The target is TsaE, a tRNA threonylcarbamoyladenosine biosynthesis protein from Bacteroidota: MMIVFRTSHLGELDHTASLMLSAFPNHRIFAVEGPIGSGKTTLIKAFCQTLQIYDKVSSPTFSIINVYESPQGLVYHFDLYRLNDMAEFIATGAMEHLESGAYCFIEWPNKALEILPHETIIIKINVEDDGARIYEMEPLPERTHKLR

The starting design is a minibinder of 92 residues: GKLSPEMKKELRDAYNEFMVALDHFAEAIQNVIMQGVPFKKAKSKEEFDKAVKKYADVLAELLDDLEEEYENFKKNRKILKKVLKKAIKEAQ

Predicted starting complex, target first:
């Protein structure tokens, strides 16, 4: 089931992000995709604010995973754009984090769609001509097309 | 000419780092543009002054983010240019 949210300006995002997480209260893994400059990291910062993370939230620039503390436990922030070697990804402990029950926020998920848990929520950011952001949220599609 | 597997990987890695830096820089720019001016409907000088201070605090934070992302963008642009020159020389 797809759920859609919209912001007209940045000041709406904190509230909207709270509503987005509340729409999927039993999900912990959110993968964010969108064009360059669309606001992927900005959205994840707003999610982290909802989770009462007071550390500086930034996209991993030379690493794959940032880890933050919240009152509810650890939160993992992934940027998979740089992913060139799945052995390196596995060696970071990424699958353990994804399976931990912690919140996981993932930028550039396309390179790892095959290994994301089926409980992952995909968020597609669309930018309208007037600068408004449309956030389309839906569960990750089932992966049956690669059966042997 | 052909590029070695090592050179192809180095170029791909540098390109990927540059594109991530560009994405973050573009996002930081858009956040400044999208901030707007929240001075709507102040009923008193006190309310107006409070709104101005809040706006200034938020904008200062966004400009700090923008500066950080601009520096990272410049760094990764220089790295990509260096690696590209190296790849061109190898392919000759």
């Amino acid at each position: 089931m797809m759920i859609v949210f919209r912001t007209s300006h940045l000041g709406e995002l904190d509230h909207t992000a709270s509503l987005m997480l509340s729409a999927f209260p039993n999900h912990r893994i959110f993968a964010v995709e969108g064009p360059i400059g669309s606001g992927k990291t900005t959205l994840i910062k707003a999610f982290c604010q909802t989770l009462q993370i007071y550390d500086k939230v930034s996209s991993p620039t030379f690493s794959i995973i940032n880890v933050y503390e919240s009152p509810q436990g650890l939160v993992y922030h992934f940027d998979l754009y740089r992913l060139n070697d799945m052995a390196e990804f596995i060696a970071t402990g990424a699958m353990e984090h994804l399976e931990s029950g912690a919140y996981c926020f993932i930028e550039w998920p396309n390179k790892a769609l095959e290994i994301l848990p089926h409980e992952t929520i995909i968020i597609k950011i669309n930018v309208e001509d007037d600068g408004a952001r449309i956030y389309e949220m839906e569960p990750l599609p089932e992966r049956t097309h690669k059966l042997r | 000419g052909k590029l070695s597997p090592e050179m192809k990987k180095e170029l791909r890695d540098a390109y990927n780092e540059f594109m991530v830096a560009l994405d973050h820089f573009a996002e930081a720019i858009q956040n400044v543009i999208m901030q707007g001016v929240p001075f709507k409907k102040a009923k008193s000088k006190e309310e107006f002054d409070k709104a101005v201070k809040k706006y200034a605090d938020v904008l200062a934070e966004l400009l700090d983010d923008l500066e950080e992302e601009y520096e990272n963008f410049k760094k990764n642009r220089k790295i990509l240019k260096k690696v590209l020159k190296k790849a061109i020389k190898e392919a000759q």

The site on TsaE centres on the loop from P35 to G39 and the following helix, which carries K40, T41, T42 and K45. It also takes in H9 to G11, G131 to R133, and a region including K56, S59, D79, Y81 and R82. The binder meets it mostly through helix 1. All structures and outcomes here are computed, and only experiments could confirm them.

## Mutant 1

Problem: Binder E27, in helix 1, lies against target G37, G39 and T41 and hydrogen bonds to T42. What does E27->K do?

Solution: The mutant ranks lower than the start, and no reliable complex is predicted. This stretch of TsaE resembles a phosphate-binding loop, whose backbone NH groups favor anions, so lysine probably brings an unsuitable charge.

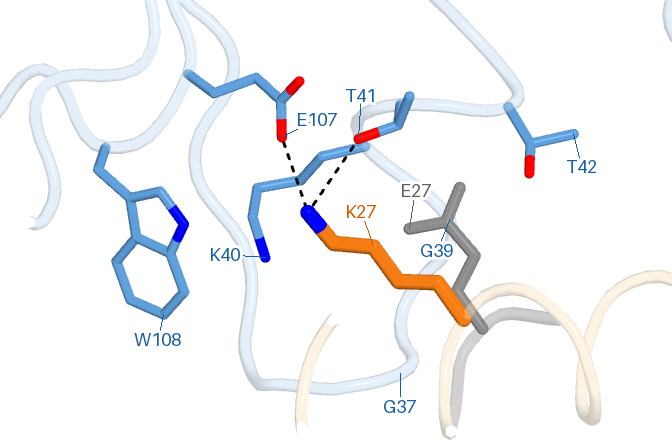
E27->K near target G37, G39, K40, T41 and T42, with the old side chain gray, the new one orange and target residues blue. Dashes in these pictures mark polar contacts in a single prediction; the description keeps to bonds found in a majority of the models.

## Mutant 2

Problem: Binder N72, in helix 2, has no lasting contact with the target. How does N72->F fare?

Solution: Predicted binding is weaker, and the binder's placement becomes uncertain. The contacts do not explain why.

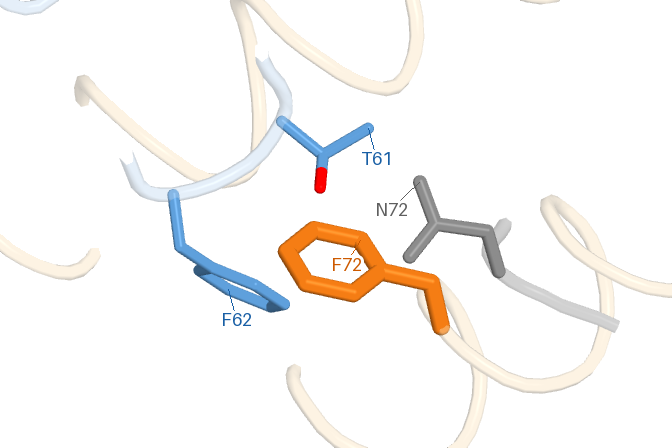
N72->F overlaid on the earlier design's pose, with target T61 and F62.

## Mutant 3

Problem: Binder Q35, in helix 1, only grazes target L10. What follows from Q35->M?

Solution: The replacement is predicted to stabilize the complex and is kept. M35 rests against L10, whose nonpolar side chain likely suits methionine better than an amide. Binder V37 and P38 now reach target H9, and binder Y55 meets target G11, although hydrogen bonds from binder R12 to target N84 and from binder M34 to target L10 are lost.

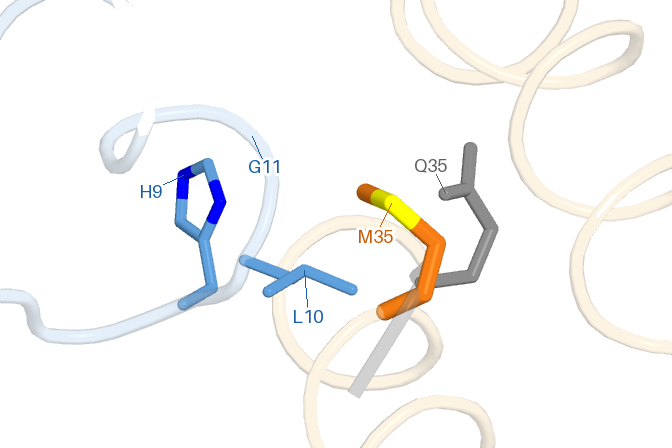
Q35->M beside target H9, L10 and G11.

## Mutant 4

Problem: In helix 1, binder A26 brushes target I36 and G37, while binder M34 contacts target H9 and G131. What is the effect of A26->I + M34->I?

Solution: The pair ranks worse than the best design so far. I26 sits more closely against I36 and G37, and I34 adds target L10 to its neighbours. These contacts offer no clear cause, and neither replacement can be singled out.

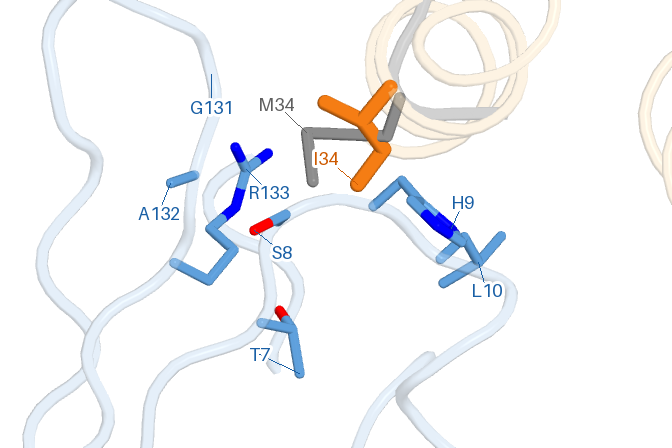
M34->I among target H9, L10, G131 and R133.

## Mutant 5

Problem: Binder V20, in helix 1, rests against target Y81 and R82. What happens with V20->W?

Solution: Predicted binding is stronger, and W20 is carried forward. It keeps both neighbours, reaches target S59 and hydrogen bonds to target D79. The indole probably fills space that valine leaves open while offering an NH donor. Nearby, binder N16 gains a backbone hydrogen bond with target Y81, while binder E17 and M19 lose some packing.

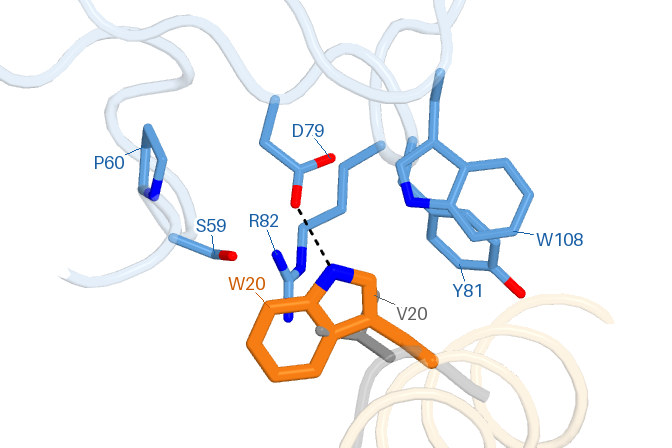
V20->W with target S59, D79, Y81 and R82.

## Mutant 6

Problem: Binder P38, in helix 1, leans on target H9. How does P38->N compare?

Solution: It ranks lower, so proline stays. N38 keeps the H9 contact and adds a hydrogen bond to it. Elsewhere, binder M35 gains packing with target L10 and binder L22 loses it with target I36. The new bond may not repay the cost of removing water from an amide.

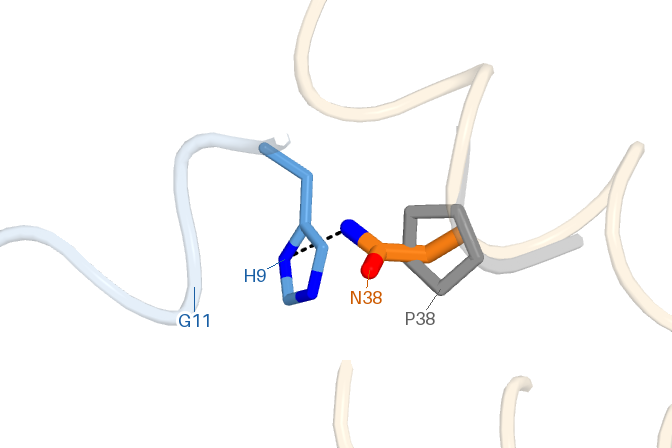
P38->N near target H9 and G11.

## Mutant 7

Problem: In helix 1, binder A26 just reaches target G37, and binder N31 touches target L10 and hydrogen bonds to target T42. What does A26->I + N31->D do?

Solution: This mutant ranks higher and becomes the best design so far. I26 covers target I36 and G37, while D31 keeps the asparagine's contacts and also packs against T42. Binder M34 regains its backbone hydrogen bond with target L10, binder M35 settles against that leucine, and binder D65 forms a salt bridge with target K45. A closer overall fit may be responsible, but neither replacement is tested alone.

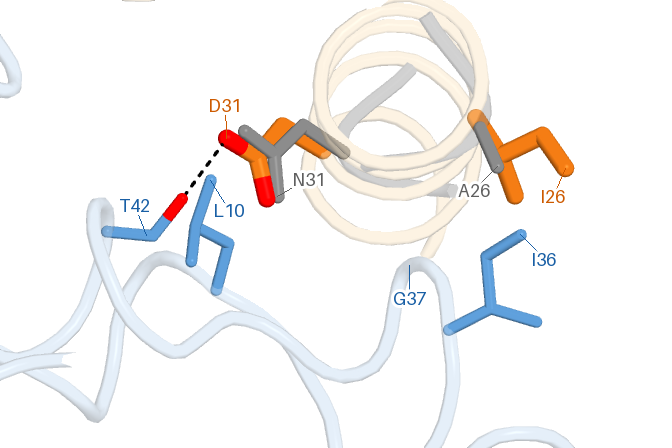
A26->I + N31->D with target L10, I36, G37 and T42.

## Mutant 8

Problem: Binder E17 (helix 1) and E68 (helix 2) form salt bridges with target R82 and K56, respectively, and binder I26 covers target I36 and G37. Where does E17->L + I26->M + E68->D rank?

Solution: It ranks far worse. L17 touches R82 without pairing charges, M26 keeps only I36, and the shorter D68 hardly reaches K56. Binder N16 also loses target Y81, and binder W20 trades target R82 for T61. The missing salt bridges are a plausible cause, though each replacement's share is unknown.

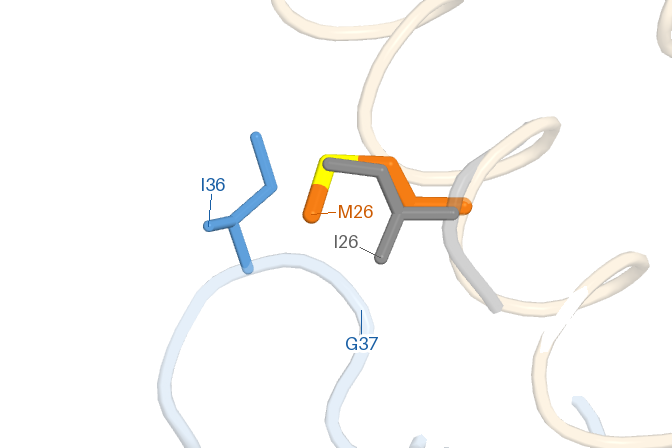
I26->M beside target I36 and G37.

## Mutant 9

Problem: In helix 2, binder L62 contacts target L10, and binder E68 pairs with target K56. What comes of L62->F + E68->R?

Solution: Together they are predicted to destabilize the complex greatly. Binder F62 still touches L10, but R68 puts a positive charge beside K56, and binder M34 loses its backbone bond to L10. Turning attraction into repulsion likely contributes, although this mutant cannot separate the replacements.

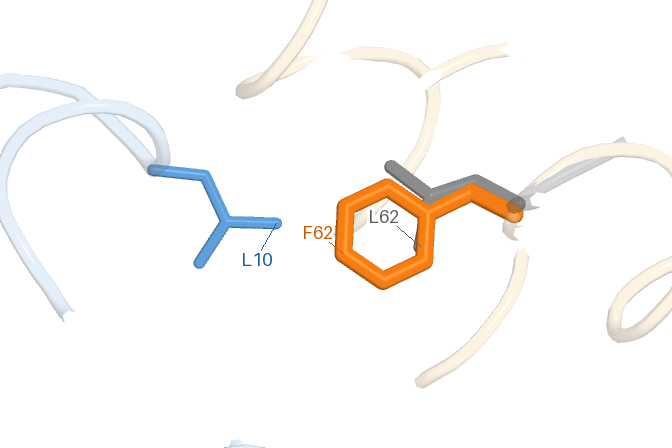
Binder L62->F next to target L10.

## Mutant 10

Problem: Binder M19, in helix 1, makes glancing contact with target I36 and Y81. How does M19->L fare?

Solution: Predicted binding is essentially unchanged, and methionine stays. L19 only skims Y81, so neither side chain seems to contribute much.

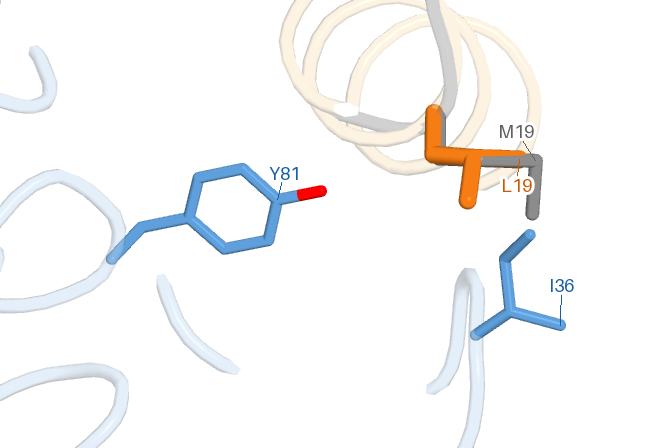
M19->L with target I36 and Y81.

## Mutant 11

Problem: Binder E27 now lies against target G37, G39 and T41, hydrogen bonding to the backbone of K40, T41 and T42 and to the T42 side chain. What does E27->D do?

Solution: Predicted binding is much weaker. D27 touches G37 and bonds to the G39 backbone, but the bonds to K40 through T42 are gone. Aspartate has the same charge, yet appears too short to deliver it to the start of the target helix.

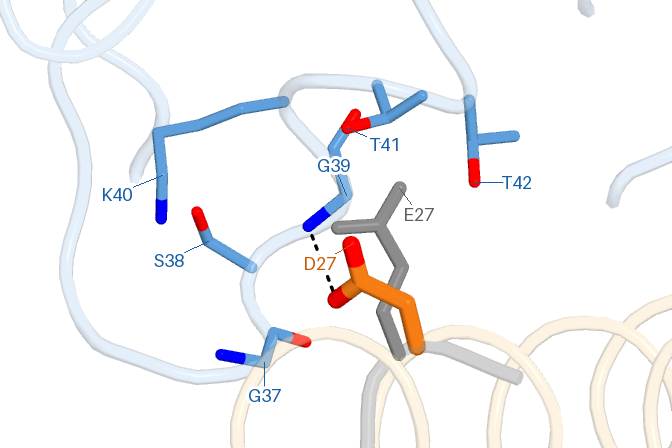
E27->D alongside target G37 through T42.

## Mutant 12

Problem: Binder D23, in helix 1, touches target I36, hydrogen bonds to the target G37 backbone and forms a salt bridge with target K40. Binder E17 pairs with target R82, and binder Y55, in helix 2, rests on target G11. What happens with E17->S + D23->E + Y55->E?

Solution: The mutant ranks far lower, with no dependable placement on the target. Disturbing several parts of the interface at once may be the cause, but the individual effects cannot be told apart here.

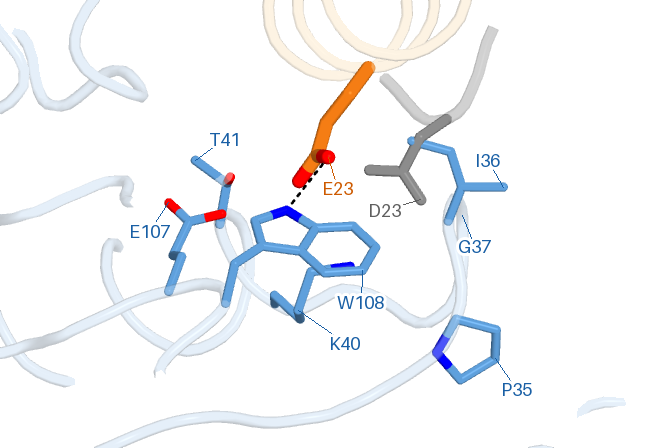
D23->E among target I36, G37, K40 and E107.

## Mutant 13

Problem: Binder E27 hydrogen bonds to the target backbone from K40 to T42. What is the effect of E27->R?

Solution: Arginine is predicted to destabilize the complex severely, and no trustworthy arrangement emerges. Like lysine, it is positive and its side chain donates hydrogen bonds, whereas this pocket appears to need an acceptor.

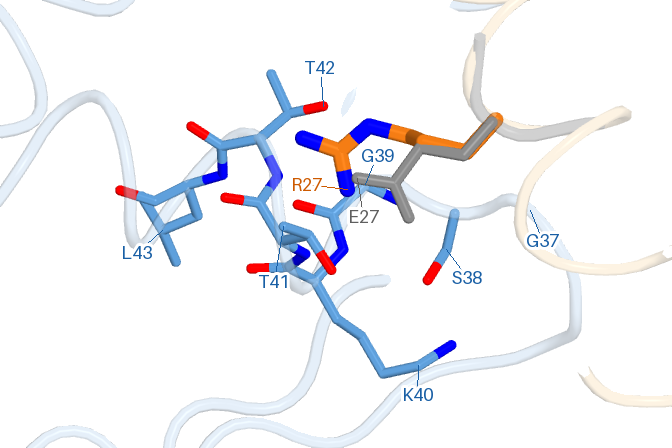
E27->R overlaid on the earlier design's pose, with target G37 through L43.

## Mutant 14

Problem: Binder D23 engages target I36, G37 and K40. How does D23->E fare on its own?

Solution: It ranks far worse, and the binder cannot be placed with confidence. The extra methylene probably pushes the carboxylate out of position between G37 and K40. This replacement could be enough to explain mutant 12, though that does not show the other two to be harmless.

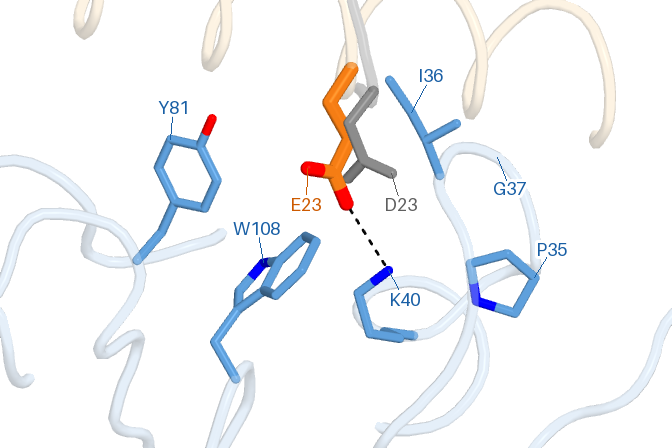
D23->E with target P35, I36, G37 and K40.

## Mutant 15

Problem: The carboxylate of binder E27 sits against the backbone of target K40, T41 and T42. What follows from E27->N?

Solution: The result is much weaker predicted binding. N27 touches target G37 and hydrogen bonds to the G39 backbone and to T42, but loses the backbone bonds from K40 to T42. Asparagine seems to lack both the reach and the charge that suit this pocket.

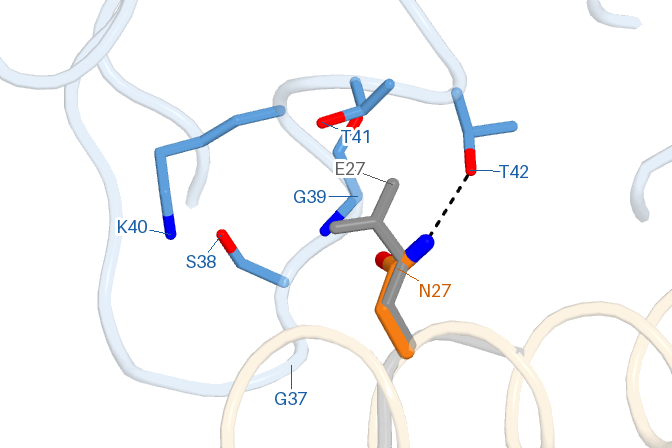
E27->N beside target G37 through T42.

## Mutant 16

Problem: Binder L62 sits against target L10. What does L62->F do alone?

Solution: This mutant ranks lower. The ring still contacts L10, so the contacts leave the loss unexplained. The drop is smaller than in mutant 9, which suggests that E68->R adds its own penalty there.

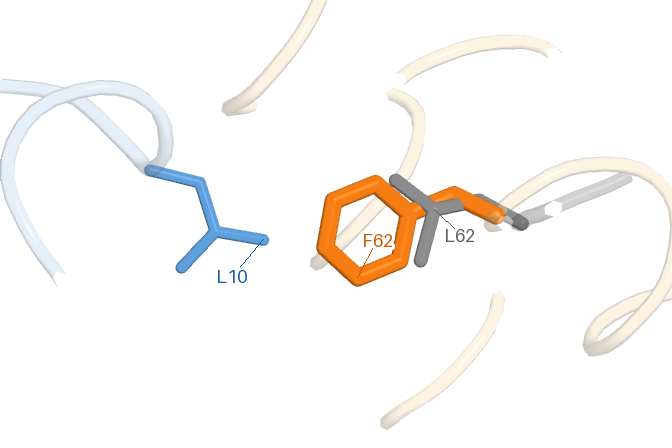
Binder L62->F with target L10.

## Mutant 17

Problem: In helix 1, binder L22 contacts target I36, and binder Q30 lightly touches target G37 and R133. Binder K50, in helix 2, has no regular partner on the target. Where does L22->Y + Q30->N + K50->E rank?

Solution: It ranks better, and all three replacements are kept. Y22 stays against I36, N30 hydrogen bonds to the G37 backbone, and E50 makes no consistent target contact. The new hydrogen bond is a plausible contributor, but no mutant isolates it.

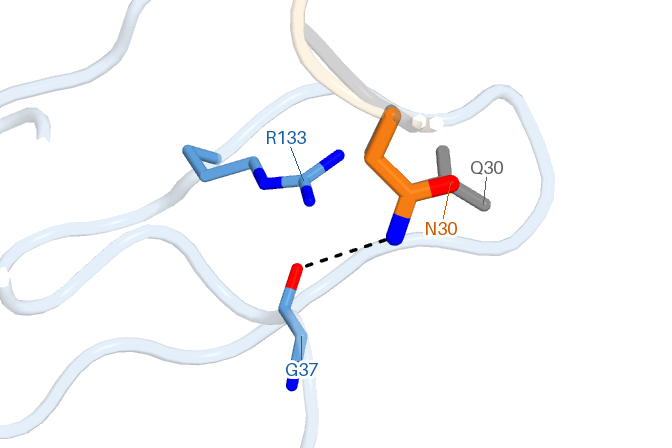
Q30->N near target G37 and R133.

## What TsaE wants from a binder

The best design overall is mutant 17, which ranks far higher than the start and has a confidently predicted interface. It carries V20->W + L22->Y + A26->I + Q30->N + N31->D + Q35->M + K50->E.

Its sequence is: GKLSPEMKKELRDAYNEFMWAYDHFIEAINDVIMMGVPFKKAKSKEEFDEAVKKYADVLAELLDDLEEEYENFKKNRKILKKVLKKAIKEAQ

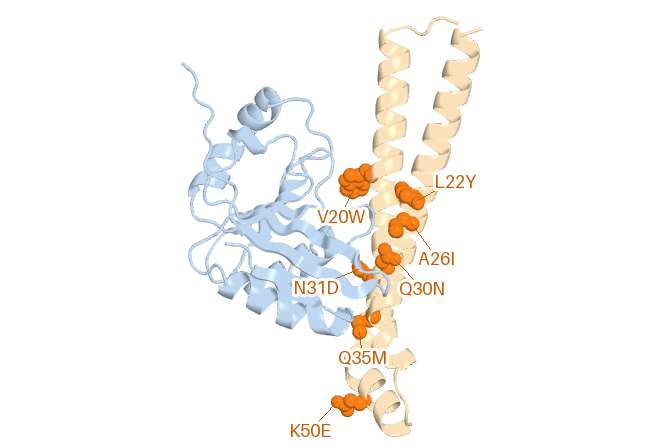
The whole final complex, with the target pale blue, the binder pale orange and side chains that differ from the start as orange spheres.

Above all, the predictions favor two acids of particular lengths in binder helix 1: aspartate at 23, for target G37 and K40, and glutamate at 27, for the target backbone from K40 to T42. On either side, they favor tryptophan at 20, which combines bulk with a hydrogen bond to target D79, nonpolar methionine at 35 and leucine at 62 against target L10, and proline at 38 against target H9.

Support is less direct for binder Y22 and I26 over target I36, for hydrogen bonding by binder N30 and D31, and for binder E17 and E68 opposite target R82 and K56, because these positions change only in combination.

The predictions argue against lengthening the acid at binder position 23, and against a shorter or positively charged side chain at 27. They also disfavor asparagine at 38, phenylalanine at 62 or 72, and probably a positive charge facing target K56.